Target, a putative ModE-family transcriptional regulator from Desulfonatronovibrionaceae: MKSKYDVGLSVWLHTGSETIFCQGRALLLEGIEEHGSLRQAAKSLGMSYRAAWGKLKKTQDILGIDLVVLSGEQPRRYELTSRAREILNAFNSWRNRMKTIAGKEARELQELFKGAGPEK

Starting antibody Fv, with VH and VL each numbered sequentially: VH: QVQLQQSGAELAKPGASVNLSCKASGYDVEYHEMHWVKQRPGQGLEWIGYIDFFMGYTSYNQQFKDKATLTADKSSSTAYMQLSRLTYEDSSVYYCARMYFGEYTNDSYLDVWGTGTTVTVSS VL: DVLMTQIPLSLPVSLGDQASISCRSSQNLVDSKGDNDLEWYLQKPGQSPKLLIYKASNRASGVPDRFSGSGSGTDFTLKISRVEAEDLGVYYCFQDHQDISTFGSGTKLEIK

Modelled complex:
């Protein structure tokens, strides 16, 4: 059953003021897998190359792991490491489950807004 | 001061290979790309390809994919291009140029160019 | 590959004239943010190329305001409002839309 009002949700992991992993970094990793190119992944997301590089390196430095590797034979492509794929899948699964829960928990609030639109 | 210093002129015979270098100074190479450009005497510019200094990702013009091989060494801030199986048509000036990327913008452009390396192929 | 066509190939002018150089791309150069991945470079005789314009219309640092770029998508124009002797040389448009870049054929700006 489709509600008039949808639920939005933003989740991320952090340590202190440092973001470890968020939807933006998940989208960057997905773009790298799709394009095989950090430049093209960044462009597809409207993200500067230096910002994309910085985000990738920050997560790698905090976690002490590599997220991408350059592999294959001419042309070589950036690919996700198995560790990066595990992290990406776990984050997407977590976010999706939390979004479902948030949607269920919002039903009462959404019902209160039925019939209370801004227009008349 | 950002500078790109290219290696000296090369004289080679048909069928040989040459290695060109482009040493960067005055900036952190990891945040930028190095592009290579060919110019035959009296002719226009031909884009060859680029390499990044992160892990050495390369992209090539299809016409050069079997002619040019790009490599980079972060520790010496130097990009290299090998030209293989040389023919008379490879006689040209070869430029390296930095693709600058803005810190907080999506701006990118070839802002600093080397002075070029002349390669002459003759028997 | 993206083809870049420049017109004219040679543009003779008198000093003080206006000059207009056209560049056409075989593919749309607008990125996901609405910016055009099109640049203009000038190569003066005996010199390496130098950046003039990026993102179709932005002048690089130190480029005089008599240079202006315009256009979007597939059609682009570089204009010089009053040609000076230091402007002589070959002008190239350059696309950097995806992982493979292309120079135009060049336009030689020369004195009549």
């Amino acid at each position: 059953m489709k509600s008039k009002y949808d639920v939005g949700l933003s989740v991320w992991l952090h340590t202190g003021s440092e973001t470890i992993f968020c939807q933006g970094r998940a989208l960057l990793l997905e773009g790298i897998e799709e394009h095989g190119s950090l430049r093209q992944a960044a462009k597809s997301l409207g993200m500067s190359y230096r910002a994309a590089w910085g985000k990738l390196k920050k997560t790698q430095d905090i976690l002490g792991i590599d997220l991408v590797v350059l592999s294959g034979e001419q042309p070589r492509r950036y690919e996700l490491t198995s560790r990066a794929r595990e992290i990406l899948n776990a984050f997407n699964s977590w976010r999706n489950r939390m979004k479902t829960i948030a949607g269920k928990e919002a039903r009462e609030l959404q019902e209160l807004f039925k019939g209370a639109g801004p227009e008349k | 001061q950002v500078q790109l210093q290219q290696s000296g002129a090369e004289l080679a015979k048909p069928g040989a290979s040459v290695n060109l270098s482009c040493k960067a100074s005055g900036y952190d190479v990891e945040y930028h790309e190095m592009h290579w450009v060919k110019q035959r005497p009296g002719q226009g510019l031909e884009w060859i390809g680029y390499i990044d200094f992160f892990m050495g990702y390369t992209s090539y013009n299809q016409q050069f994919k079997d002619k040019a091989t790009l490599t980079a060494d972060k520790s010496s801030s130097t990009a290299y291009m090998q030209l293989s199986r040389l023919t008379y048509e490879d006689s040209s000036v070869y430029y390296c140029a930095r693709m600058y990327f803005g810190e907080y913008t999506n701006d990118s452009y070839l802002d600093v160019w080397g002075t070029g390396t002349t390669v002459t192929v003759s028997s | 590959d993206v083809l870049m066509t420049q017109i004219p190939l040679s543009l003779p002018v008198s000093l003080g004239d206006q000059a207009s150089i056209s560049c056409r791309s075989s593919q749309n150069l607008v990125d996901s943010k609405g910016d055009n991945d099109l640049e203009w470079y000038l190569q003066k005789p005996g010199q390496s190329p130098k950046l003039l314009i990026y993102k179709a219309s932005n002048r690089a640092s130190g480029v005089p305001d008599r240079f202006s770029g315009s256009g979007s998508g597939t059609d682009f124009t570089l204009k010089i409002s009053r040609v000076e002797a230091e402007d002589l040389g070959v002008y190239y448009c350059f696309q950097d839309h995806q992982d493979i870049s292309t120079f135009g054929s060049g336009t030689k700006l020369e004195i009549k």

All structures and binding effects here came from a computer model, and none was measured.

## Step 1: VH F101→I, VL D96→Q

VH F101 in CDR-H3 lay against target Y49 and R50, while VL D96 in CDR-L3 formed a salt bridge with target R39 and a backbone hydrogen bond to K43. Computed binding went down sharply. Isoleucine kept only Y49, and glutamine only hydrogen-bonded to R39. Losing an acid beside these basic residues may have been costly, though both mutations gave up contacts.

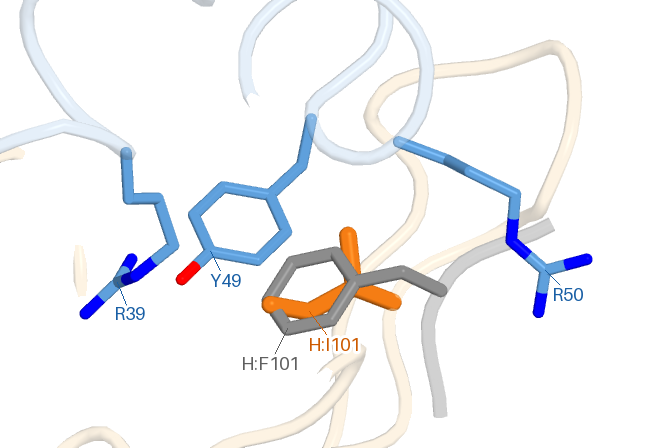
VH F101→I near target R39, Y49 and R50, with the old side chain gray, the new one orange and the target blue. In every panel, a dashed line is a polar contact in that particular model; a bond that most other predictions lack is treated as absent in the text.

## Step 2: VH F101→R, VL D96→R

The same residues, facing target Y49/R50 and R39/K43 respectively, both became arginine. The predicted effect was strongly negative. The model could not place the complex reliably, leaving the new contacts unknown. Repulsion from the target's positive charges was a plausible cause.

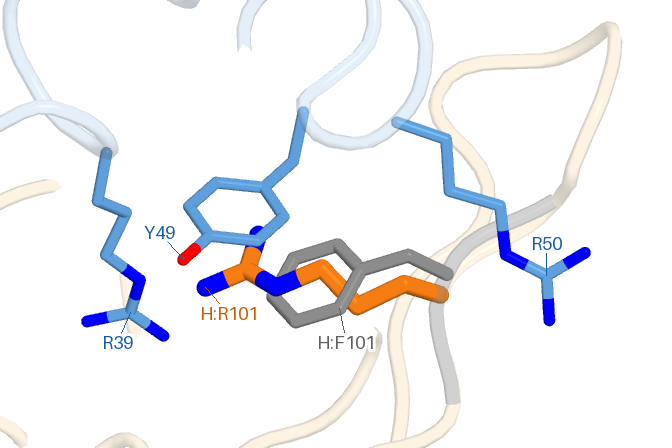
VH F101→R with target R39, Y49 and R50.

## Step 3: VH F54→Y, VH Y100→L

VH F54 in CDR-H2 nestled among target W53, L56, V68 and Y78, and VH Y100 only grazed R50. The pair came out level in the prediction and was not kept. Tyrosine hydrogen-bonded to target Q60 but left L56 and V68, perhaps an even trade of hydrophobic for polar contact. Leucine found no stable partner.

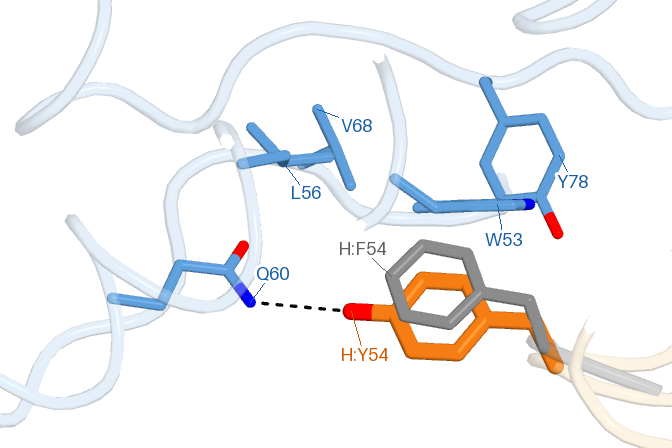
VH F54→Y with target W53, L56, Q60, V68 and Y78.

## Step 4: VH Y57→E, VH M99→Y

VH Y57 rested on target S37, L70 and Y78, while VH M99 brushed R39. Computed binding hardly moved, so the starting design remained the current lead. Glutamate gained a salt bridge to target R77 and hydrogen bonds to S37 and the L38 backbone, possibly offset by lost packing on L70 and around VH F54. The new tyrosine stayed marginal.

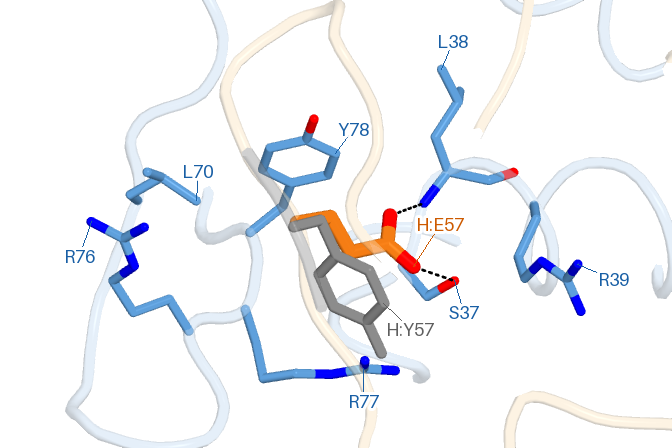
VH Y57→E with target S37, L38, L70, R77 and Y78.

## Step 5: VH Y57→F, VH Y100→W

This step removed the hydroxyl from the VH Y57 ring on target S37, L70 and Y78, and enlarged VH Y100 at the edge of R50. The design ranked about the same in the model and was set aside. Contacts were unchanged, suggesting that neither the hydroxyl nor the added bulk mattered much.

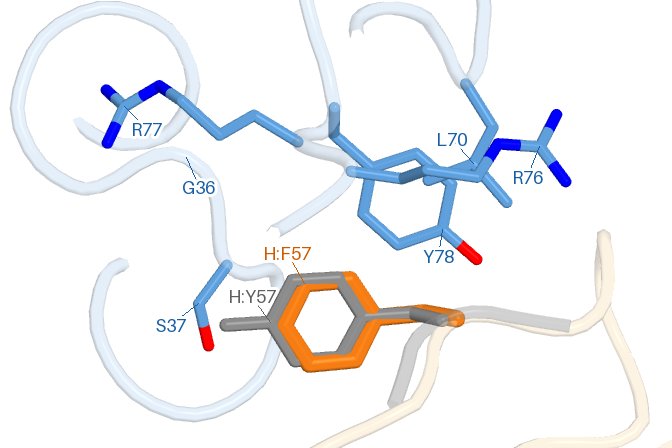
VH Y57→F with target S37, L70 and Y78.

## Step 6: VH N106→T, VL Q98→N

VH N106 hydrogen-bonded to the backbone of target S48, and VL Q98 leaned on Q40. The variant came out ahead in the prediction and became the current lead. Threonine only skimmed target G46, M47 and S48, and asparagine only skimmed R39 and Q40. These lighter contacts did not explain the gain.

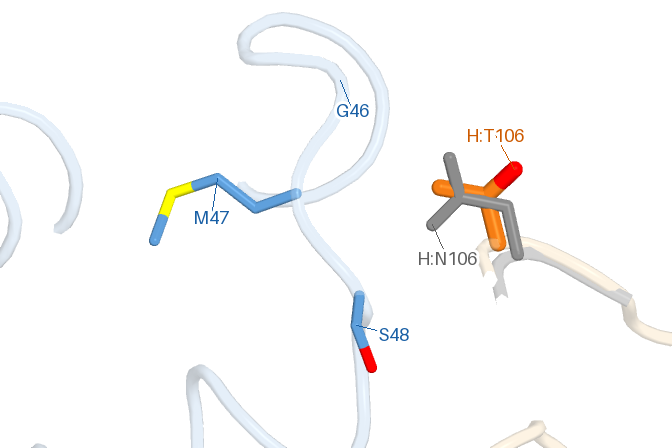
VH N106→T with target G46, M47 and S48.

## Step 7: VH G56→D, VL D96→N

VH G56 made slight contact with target L70 and Y78, and VL D96 still paired with R39. By the model, this variant was less likely to bind than the current lead. Asparagine kept the backbone bond to target K43 but lost the salt bridge. Aspartate barely reached L70, and neighboring VH M55 lost its backbone bond to Y78. Either the missing charge or a disturbed CDR-H2 loop could have been responsible.

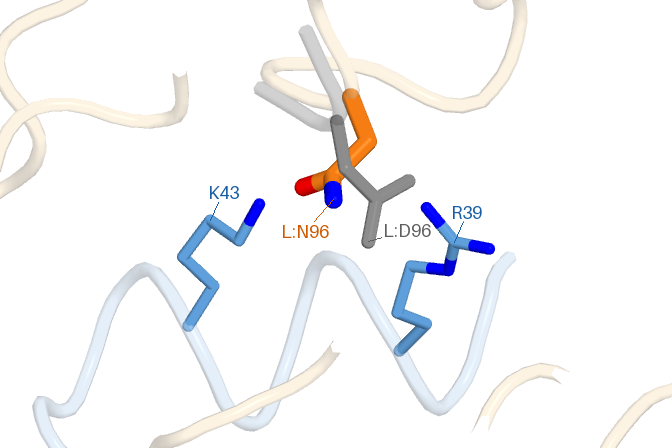
VL D96→N with target R39 and K43.

## Step 8: VH H35→N, VH Y104→V

VH H35 hydrogen-bonded to target R39, whereas VH Y104 had no lasting contact. The predicted effect was neutral, and the current lead stood. Neither replacement engaged the target, and VL D96 lost its salt bridge to R39 while VH Y50 gained packing there. The arginine seemed able to exchange partners at little cost.

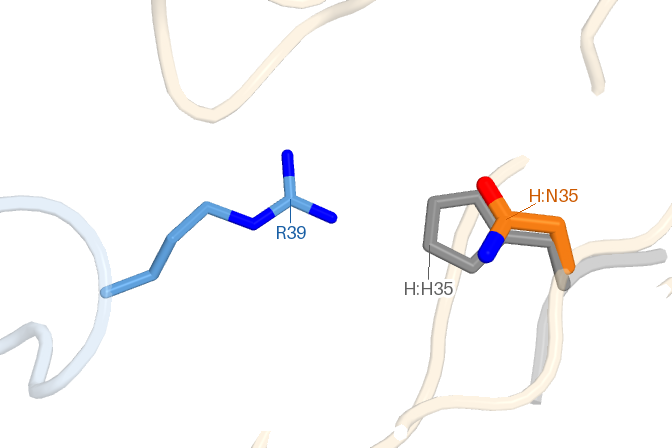
VH H35→N with target R39.

## Step 9: VH Y104→H, VL D37→E

VH Y104 sat outside the interface, and VL D37 in CDR-L1 formed a salt bridge with target K43. Computed binding held steady, and neither mutation was kept. Histidine stayed out of contact and glutamate preserved the bridge, so the flexible lysine apparently accepted either acid.

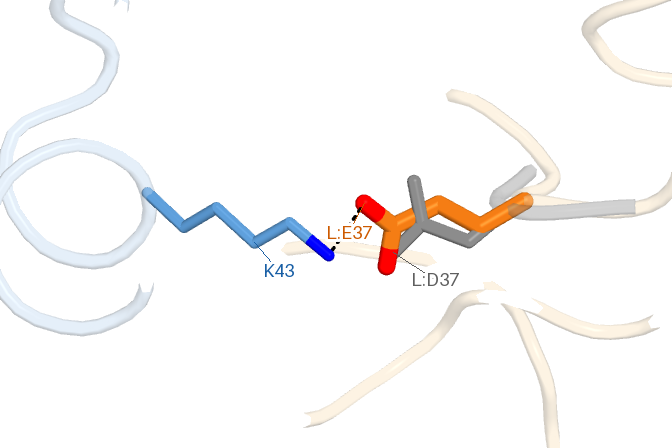
VL D37→E with target K43.

## Step 10: VH D52→S, VH T106→V

VH D52 hydrogen-bonded to target Y78, and VH T106 lay lightly along G46 to S48. The pair ranked worse in the prediction than the current lead. Valine settled onto target S48, but serine lost the Y78 bond, and VH F54 slipped off V68 and Y78. The aspartate may have helped position CDR-H2, although the valine could also have contributed.

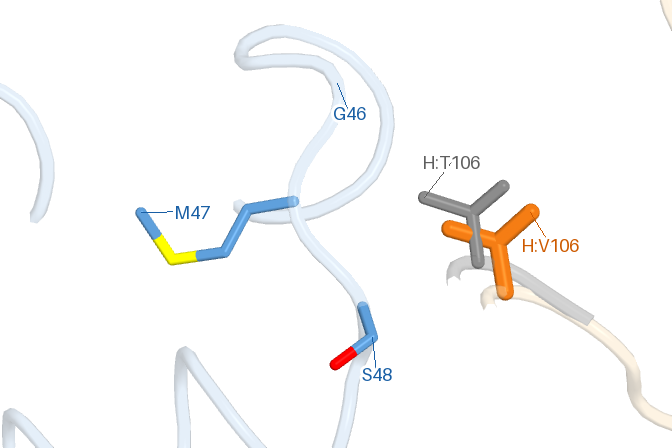
VH T106→V with target G46, M47 and S48.

## Step 11: VH G56→F, VH G102→E

VH G56 bordered target L70 and Y78, and VH G102 made a backbone hydrogen bond to S48. Computed binding went down. The S48 bond disappeared, the new side chains merely grazed L70 and R50 respectively, and VH F54 again left V68 and Y78. Glycine allows backbone shapes that other residues resist, which either loop may have needed.

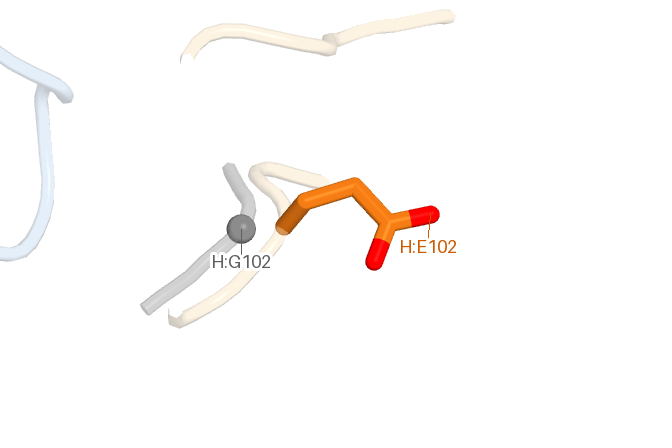
VH G102→E, with no target residue near enough to be drawn.

## Step 12: VH Y31→I, VL S101→D

VH Y31 in CDR-H1 lay on target R50 and W53, while VL S101 made no consistent contact. The predicted effect was positive, and both mutations entered the current lead. Isoleucine kept the tyrosine's partners, and VH Y100 and the VH F101 backbone gained hydrogen bonds to R50. The new aspartate took over the R39 salt bridge from VL D96. A better-placed acid or a closer fit around R50 could explain the gain.

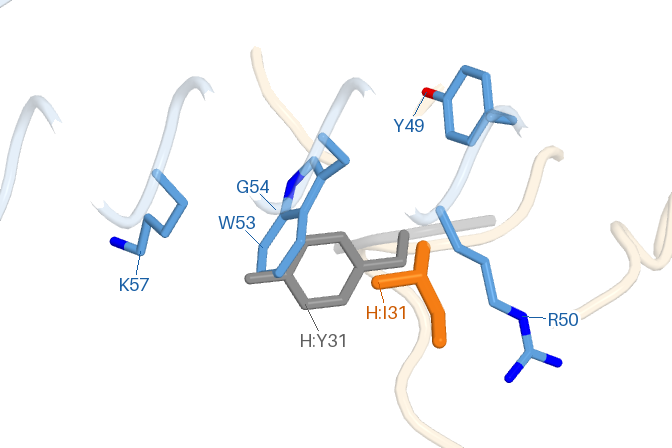
VH Y31→I with target Y49, R50, W53 and K57.

## Step 13: VH I31→E, VH M55→I

VH I31 touched target R50 and W53. VH M55 covered V68, V69 and Y78, with a backbone bond to Y78. The model rated this variant more likely to bind, making it the current lead. Glutamate retained the packing and added a salt bridge to R50, while VH E30 gained one to target K57. Isoleucine lost the backbone bond but reached L70. Charge pairing and broader hydrophobic coverage may both have helped.

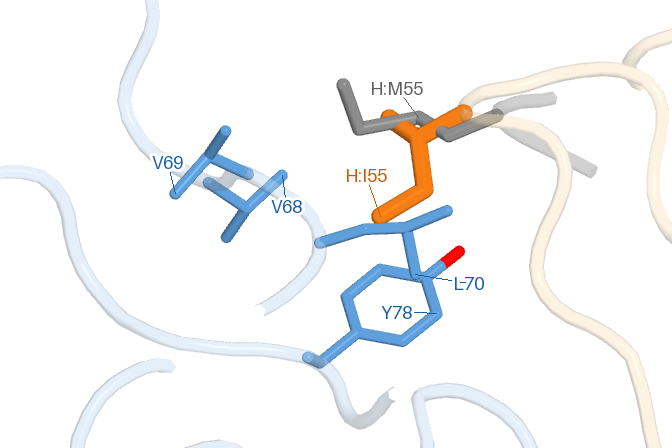
VH M55→I with target V68, V69, L70 and Y78.

## Step 14: VH Y50→E, VH G56→M

VH Y50 lay against target R39, and VH G56 just reached L70. The design fell far behind the current lead in the prediction. Glutamate did form a salt bridge with R39, while methionine added no real contact. Another acid may have been a poor substitute for the ring. Alternatively, VH G56 was the sensitive site, since every design replacing it had ranked worse.

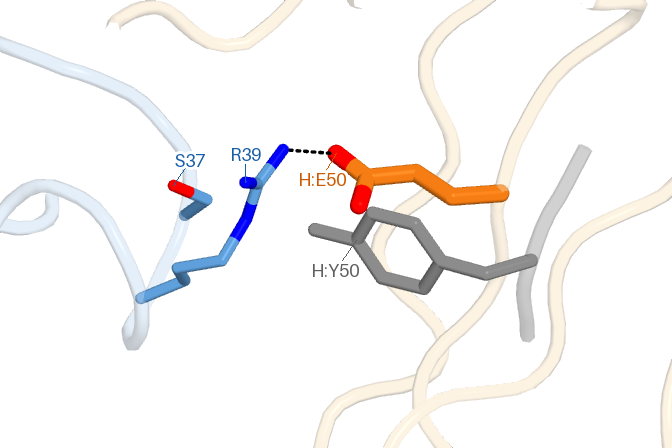
VH Y50→E with target S37 and R39.

## Step 15: VH M99→Y, VH F101→N

VH M99 was at the fringe of target R39. VH F101 contacted Y49 and R50, with a backbone bond to the latter. Computed binding was essentially unchanged, and the current lead stayed. Tyrosine now packed against R39, and asparagine kept Y49 and the backbone bond. The phenyl ring thus looked dispensable here, unless the tyrosine compensated, which made VL D96 a stronger suspect in step 1.

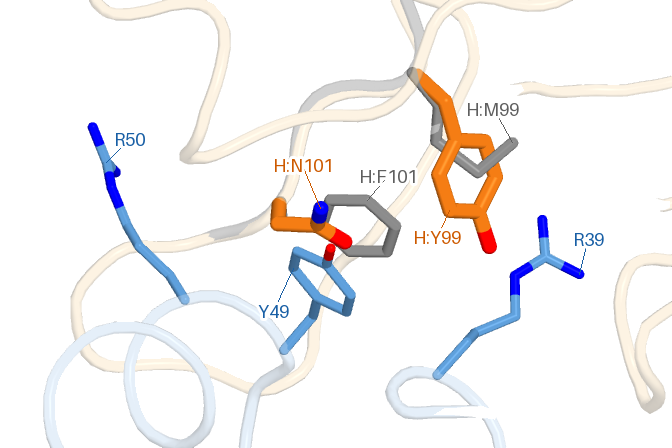
VH F101→N and VH M99→Y with target R39, Y49 and R50.

## Step 16: VH I55→F, VH T106→Y

VH I55 spanned target V68, V69, L70 and Y78, and VH T106 skirted G46 to S48. The predicted effect was heavily negative, and the pair was dropped. Phenylalanine reached target D66 and regained the Y78 backbone bond but left V69, while tyrosine pressed on M47 and S48. VH F54 lost V68 and Y78, suggesting that one or both rings crowded the interface.

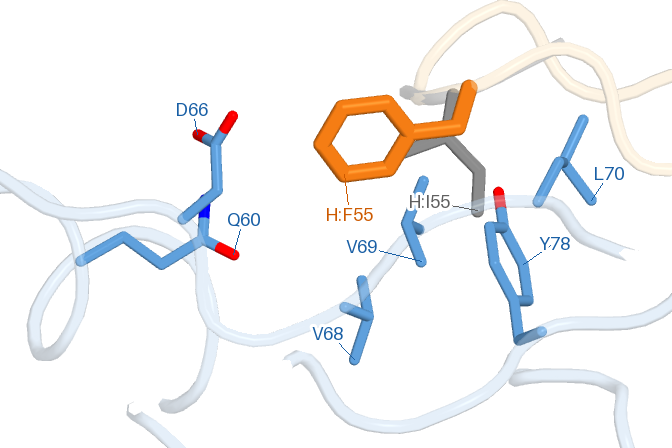
VH I55→F with target D66, V68, V69, L70 and Y78.

## The resulting design

The best design came from step 13. It carried VH Y31→E, M55→I and N106→T with VL Q98→N and S101→D, and it ranked far better than the start, with a confidently predicted interface.

Final sequence: VH: QVQLQQSGAELAKPGASVNLSCKASGYDVEEHEMHWVKQRPGQGLEWIGYIDFFIGYTSYNQQFKDKATLTADKSSSTAYMQLSRLTYEDSSVYYCARMYFGEYTTDSYLDVWGTGTTVTVSS VL: DVLMTQIPLSLPVSLGDQASISCRSSQNLVDSKGDNDLEWYLQKPGQSPKLLIYKASNRASGVPDRFSGSGSGTDFTLKISRVEAEDLGVYYCFQDHNDIDTFGSGTKLEIK

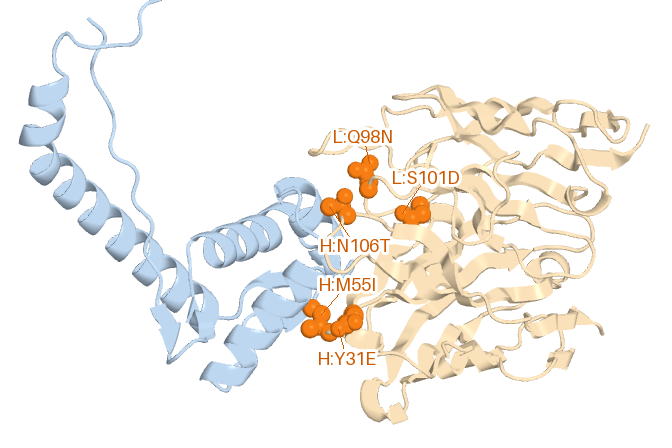
The final complex, with the target pale blue, the binder pale orange and side chains differing from the start as orange spheres.

## What the predictions favored

Because mutations came in pairs, preferences at single positions remained inferences. The predictions favored acids facing the target's basic residues: VH E33 and VL D101 at R39, VH E31 at R50, VH E30 at K57, and either aspartate or glutamate at VL 37 beside K43.

The target's hydrophobic patch of W53, L56, V68, V69, L70 and Y78 suited an aromatic ring at VH 54 and an aliphatic side chain at VH 55, with VH D52 hydrogen-bonding to Y78. VH 57, 99, 100 and 104 tolerated the changes tried.

The model's results argued against arginines facing target R39 and R50, added bulk at VH 55 and 106 together, and replacing VH G56, VH G102 or VL D96. An extra salt bridge was not enough by itself, as the design that traded VH Y50 for glutamate showed.